Side chain replacements in a minibinder for the toxin RelE

One glutamate on RelE, an addiction module toxin from Atopobiaceae, keeps mixed company. It sits on a helix where, in the starting model, both charged and greasy side chains of a 73-residue minibinder gather around it. All the structures and binding outcomes here come from prediction, and none has been measured.

The target sequence, which may be one domain of the protein: MAYDVTYTEPAELDKERIVAYLVLEKQSRQAAERFLADVDHVVENLANMPKTYSAVTDGRAAEAGYRKAGFSSYVALYRVLDKTVEIDRIFHAKQDYARLL

The starting binder: NDDEELTEEEKRAKLRRVARVLLRLIRRQFAAEGLEFNSDPDEIEEELVDMLLGPNHAEKYEKIVARPREAAQ

Predicted structure:
Amino acid sequence: MAYDVTYTEPAELDKERIVAYLVLEKQSRQAAERFLADVDHVVENLANMPKTYSAVTDGRAAEAGYRKAGFSSYVALYRVLDKTVEIDRIFHAKQDYARLL
Amino acid sequence: NDDEELTEEEKRAKLRRVARVLLRLIRRQFAAEGLEFNSDPDEIEEELVDMLLGPNHAEKYEKIVARPREAAQ
């Protein structure tokens, strides 16, 4: 049973800023293409298997029911709601995502 | 390098996804300043694809966003 996957406005901006960084600062269209393809793959996985990635285990994020989907050097923080998956943030894996929520 | 399997149109199609994301960010940034970016998004999208196909992305991007702007009134 497929879930409907949505982004919050902060998650959309996260995605936009990462793409802009890869194109403009790293001057790598290939890195930006790969990033977006990886995001699309994660979204497909979430639509089909929303609980396939790990639940967050500590802090307020765990209490709020967040899960984290890692891909390449990035993480998508998301929640599974009734028949939907909501992606709340996308950030670099070394950032403290608990602070960003 | 002629062993790449992608045609020029296939390369452009992949880059349109990147260009659309950049265009959304441009519009968001202009809206935050009370400005309206060029009203023909298809032309800007193709200019962004042209920028992505060549070198010097940041320099060319700056020229695309630096063109005359009009207040959103």

That glutamate is target E16. The binder's first helix lies across it and reaches target V19, A32 and L36, while the second and third helices meet the region of target V23, L24 and R29. Each mutant below makes one replacement in the working design, meaning the best binder so far, and is compared with it.

Q: What happens with Y61Q, in the binder's third helix?

A: Predicted binding is greatly reduced. The tyrosine rests against target L24, whereas glutamine finds no steady partner, and binder H57 also loses its packing with target V23 and R29. A polar amide is probably a poor cover for leucine. The tyrosine stays.

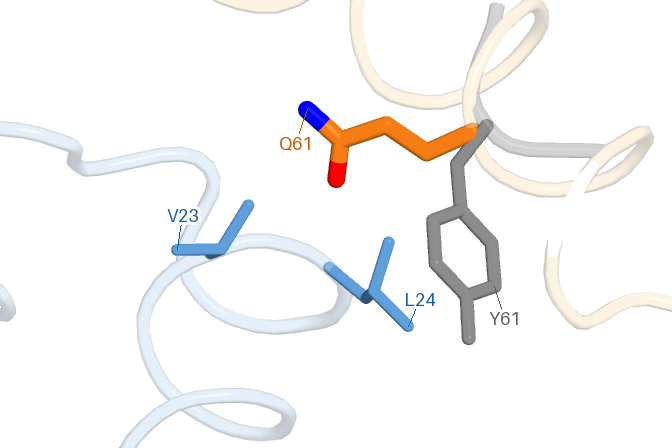
Y61Q beside target V23 and L24, with the old side chain in gray, the new one in orange and target residues in blue. In every panel, a dashed line is a polar contact in that particular model; only those that persist from model to model count as bonds in the text.

Q: How does R17Q, in the first helix, fare?

A: It leaves predicted binding essentially unchanged. Glutamine keeps the contact with target L36 but gives up the salt bridge to target D40. It also removes a positive charge from beside target K15, so the lost attraction and the relieved repulsion may offset each other. The replacement is not kept.

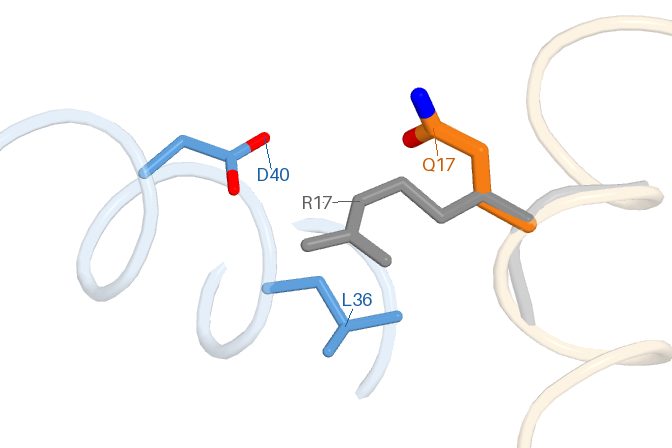
R17Q with target L36 and D40.

Q: What does L52R do in the second helix?

A: Predicted binding is about the same. The leucine touches target V23 and makes a backbone hydrogen bond to target R29. Arginine loses both and lies against R29 instead, perhaps using the hydrocarbon stretch of its side chain despite the like charges. The working design keeps L52.

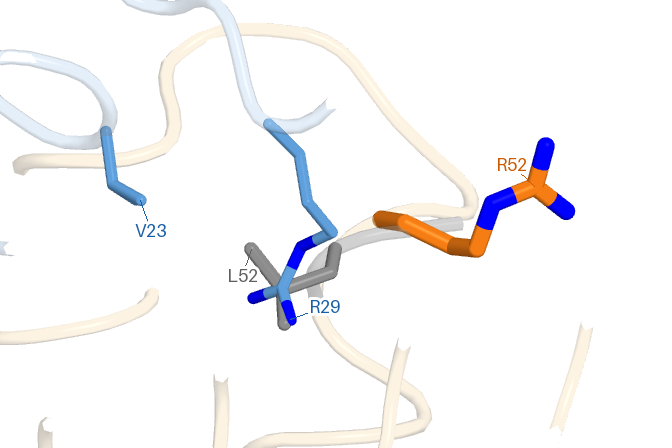
L52R near target V23 and R29.

Q: What if the first helix carries V18W?

A: Predicted binding is sharply reduced. The valine nestles against target A32, E33 and L36, and with tryptophan the binder can no longer be placed on the target with confidence. There are no reliable new contacts to read, but the double ring is plausibly too large for this space between helices. Valine remains.

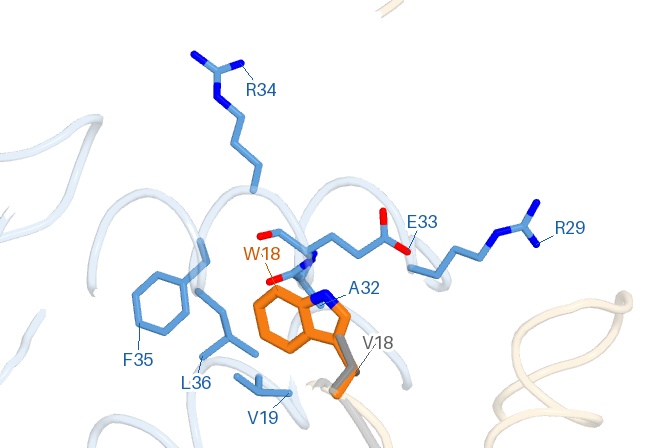
V18W laid onto the earlier design's pose, among target residues including V19, A32, E33 and L36.

Q: How does R28D, further along the first helix, compare?

A: This mutant has reduced predicted binding and is set aside. Arginine forms salt bridges with target E9 and E16. Aspartate touches target L13, but it loses those bridges and puts a negative charge near E16, a likely mismatch for this acidic patch.

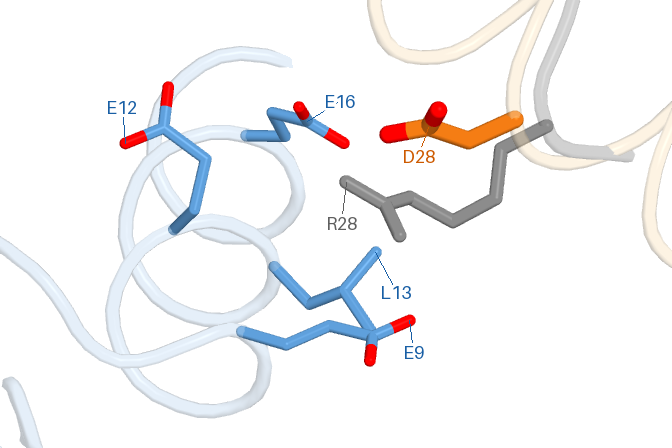
R28D facing target E9, E12, L13 and E16.

Q: And R24H, one turn back on the same helix?

A: Predicted binding holds roughly level. This arginine pairs with target E16 but also sits near the positive target K15. Histidine lies against E16 and hydrogen bonds to it, which seems a fair exchange for a salt bridge that comes with some repulsion. R24 is retained.

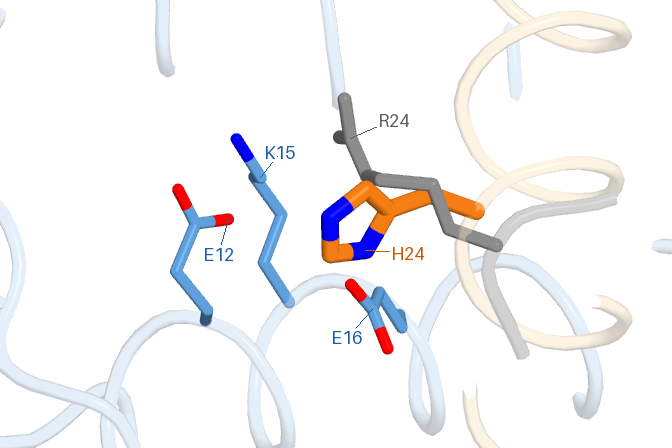
R24H with target E12, K15 and E16.

Q: What comes of R28S, which puts a small, neutral side chain in the first helix?

A: Predicted binding is reduced. Serine only grazes target L13, and the salt bridges to target E9 and E16 are gone. Since serine adds no negative charge, losing the arginine's contacts appears to be costly in itself. The starting binder is still the working design.

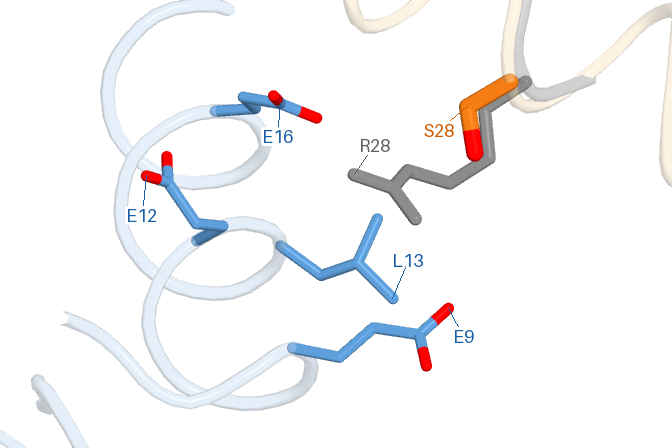
R28S opposite target E9, E12, L13 and E16.

Q: What is the effect of E36P, in a binder loop?

A: Predicted binding is improved. Neither glutamate nor proline makes steady contact with the target here, so the contacts offer no direct explanation. Elsewhere, binder H57 trades its contact with target R29 for packing and a backbone hydrogen bond with target Q27, and binder R17 is no longer close to target K15. Proline restricts the backbone and may steady the loop. E36P joins the working design.

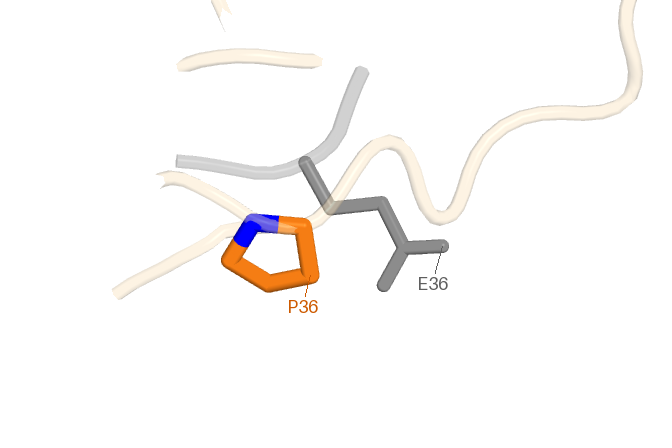
E36P, with no target residue close enough to be drawn.

Q: Back in the third helix, how does Y61K do?

A: It reduces predicted binding. Lysine still reaches target L24, as tyrosine does, though binder L15 loses touch with target E33. A flexible chain with a charged tip probably suits the leucine surface less well than an aromatic ring. Y61 stays.

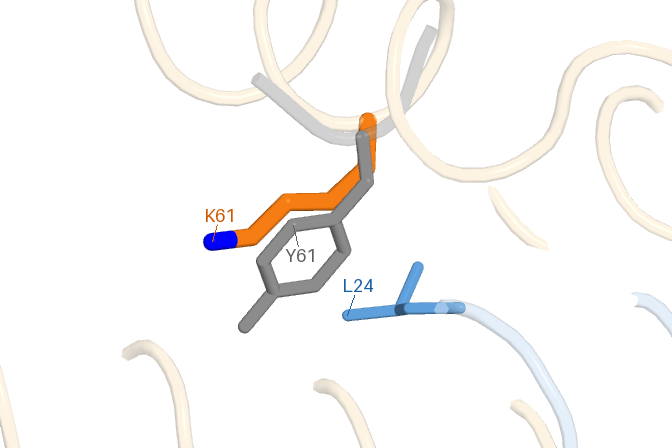
Y61K next to target L24.

Q: What about R28E in the first helix?

A: Predicted binding is reduced, and the mutant is dropped. In the working design, arginine bridges to target E9 and E16 and leans on target L13. Glutamate keeps none of this and brings a like charge close to E16. Together with aspartate and serine, it suggests that the position needs a long, positive side chain.

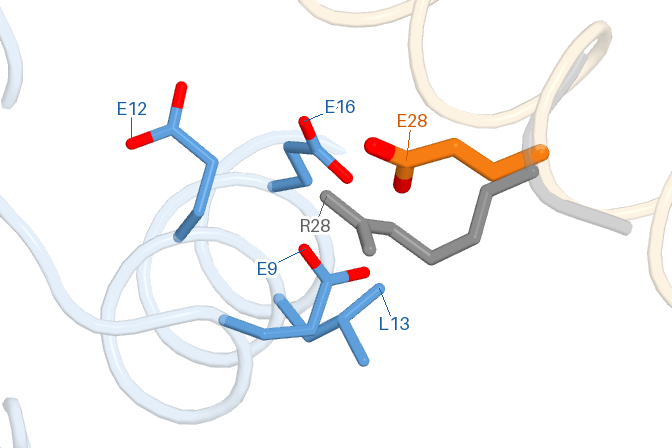
R28E alongside target E9, E12, L13 and E16.

Q: What follows from L15A, early in the first helix?

A: The replacement improves predicted binding. Leucine lies against target R29 and E33, while alanine makes a backbone hydrogen bond to E33. Binder L53 and H57 now settle against R29, with H57 leaving target Q27. Removing a bulky, greasy group from beside these charged residues may give the other helices room to fit. L15A is carried forward with E36P.

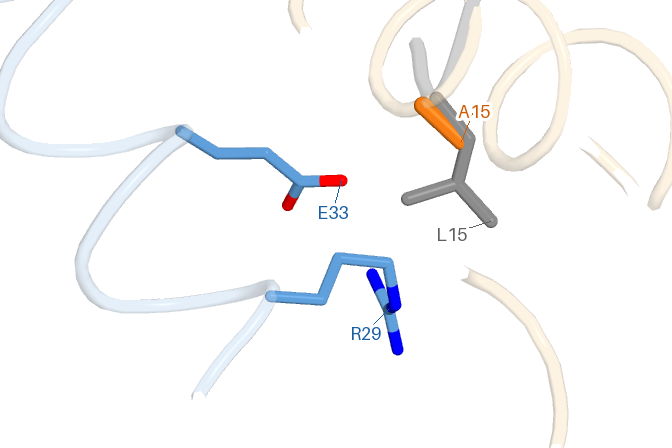
L15A with target R29 and E33.

Q: Does P68A, late in the third helix, make a difference?

A: Predicted binding is practically unchanged. Neither residue has a lasting contact with the target, and the other contacts stay as they are. Alanine generally suits a helix better than proline, but no benefit shows here, so P68 remains.

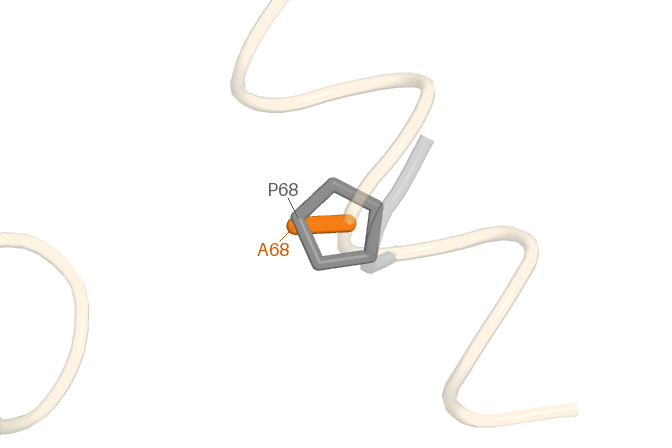
P68A, with no target residue near enough to appear.

Q: How does the first helix take L25M?

A: There is little change in predicted binding. Methionine keeps the leucine's contact with target E16 and extends to target A20, while binder H57 regains its backbone hydrogen bond to target Q27. Either nonpolar side chain seems adequate, and the added contacts bring no clear gain. Leucine is kept.

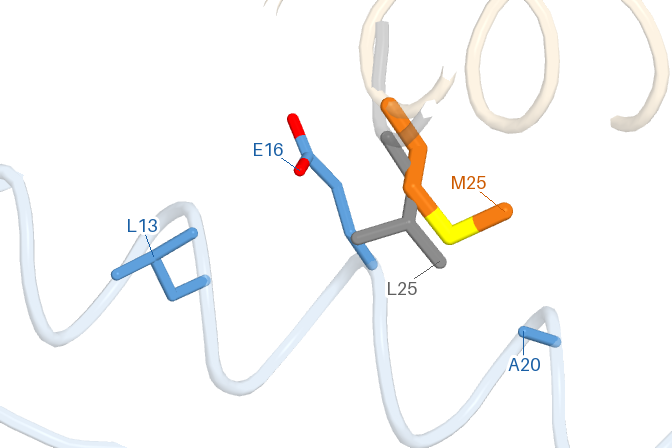
L25M near target L13, E16 and A20.

Q: What does N1S do at the very start of the binder?

A: Predicted binding stays about where it is. Neither asparagine nor serine holds on to the target, as might be expected at a chain end. A salt bridge appears between binder R24 and target E12 without evident benefit, and the replacement is not adopted.

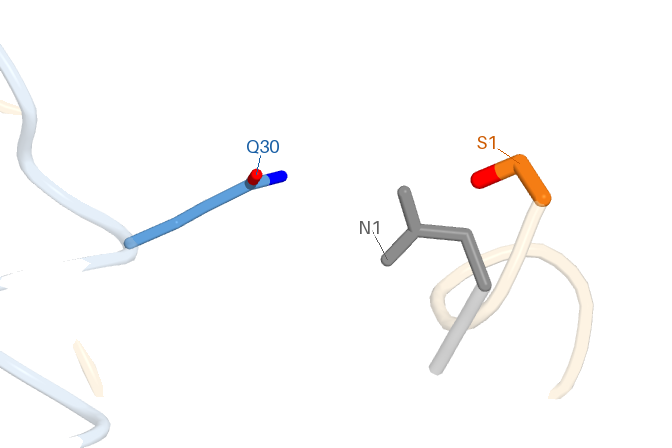
N1S with target Q30.

Q: How does Y61M compare, in the third helix?

A: This mutant shows essentially unchanged predicted binding. Methionine takes over the tyrosine's contact with target L24, and binder M51 comes to rest on target V23. Set beside glutamine and lysine, which are tested in earlier working designs, it suggests that an uncharged, hydrophobic surface matters more than the ring itself. The working design keeps tyrosine.

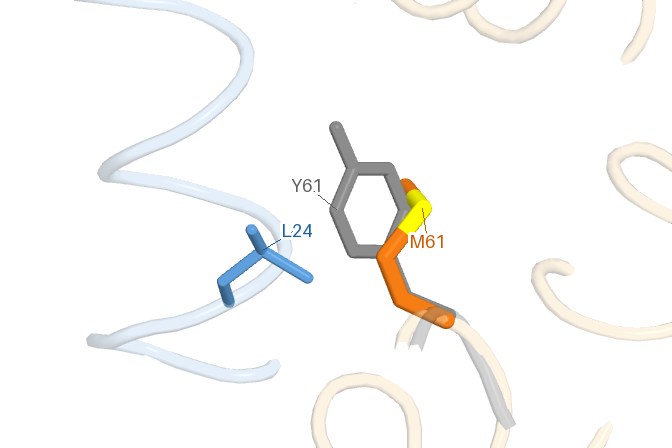
Y61M beside target L24.

Q: What happens when L52S shortens a side chain in the second helix?

A: Predicted binding is much the same. Serine preserves both the packing and the backbone hydrogen bond with target R29. It loses the leucine's contact with target V23, but binder M51 picks that up and may compensate. As with arginine, the position looks tolerant. L52 stays in place.

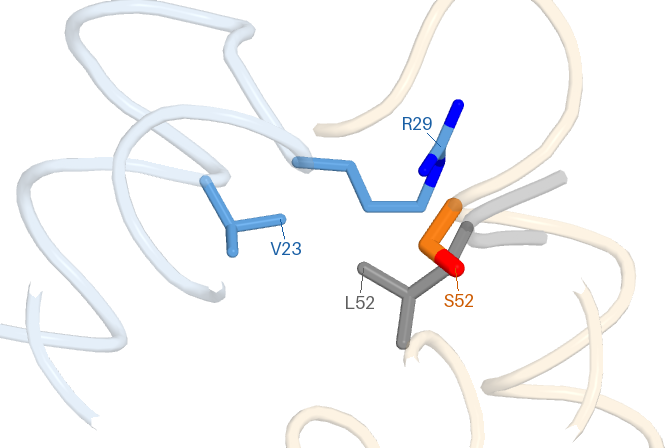
L52S with target V23 and R29.

Q: What does R24F do in the first helix?

A: It leaves predicted binding nearly unchanged and is not kept. In the current working design, the arginine only brushes target E12 and E16, and phenylalanine makes similarly faint contact with E16. Along with the histidine mutant, this implies that a positive charge is dispensable here.

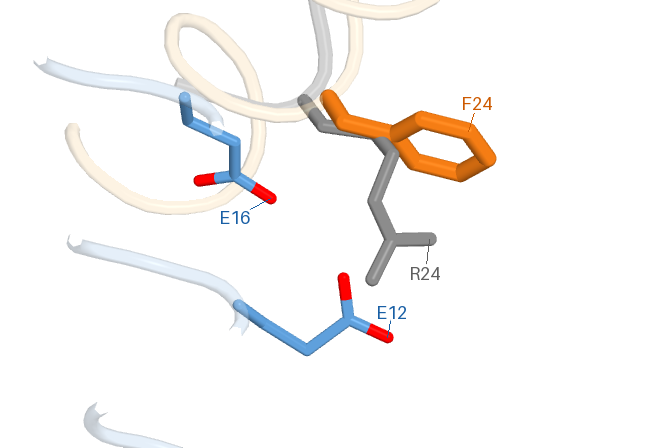
R24F near target E12 and E16.

Q: And V18L, in the same helix?

A: Predicted binding is about level. Leucine meets target A32, E33 and L36 just as valine does, although some neighboring contacts lapse, including binder V21 with target L36 and the hydrogen bond from binder A15 to target E33. The site apparently accepts one extra carbon, but not the bulk of tryptophan. V18 is retained.

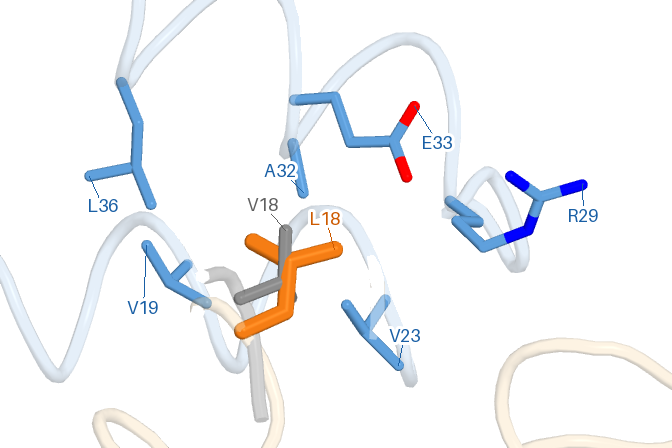
V18L among target V19, V23, R29, A32, E33 and L36.

The best design overall is L15A+E36P. Its predicted binding is greatly improved over the start, and its interface is modelled with confidence.

Its sequence: NDDEELTEEEKRAKARRVARVLLRLIRRQFAAEGLPFNSDPDEIEEELVDMLLGPNHAEKYEKIVARPREAAQ

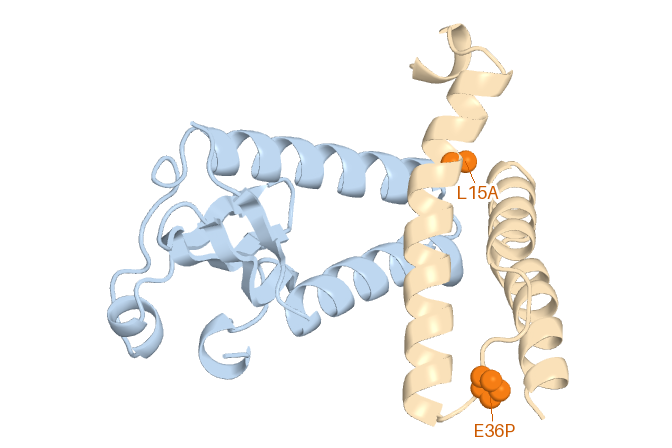
The whole final complex, with the target in pale blue, the binder in pale orange and the side chains from L15A+E36P as orange spheres.

Against this target, the predictions favor a first helix with a nonpolar face and a well-placed positive charge. Binder V18, V21 and L22 cover the surface around target V19, A20, V23, A32 and L36, though of these only position 18 is varied, and it suits a modest aliphatic side chain such as valine or leucine. Binder position 28 does best with arginine, reaching target E9 and E16, and position 61 with tyrosine or methionine against target L24. Alanine is preferred to leucine at binder position 15, and proline to glutamate at loop position 36.

Binder positions 17, 24, 25 and 52 tolerate the replacements tried, so a contact seen in a model is not always one the design depends on. What the predictions disfavor is a very bulky side chain at binder position 18, an acidic or small one at 28, and a polar amide or charged tip at 61.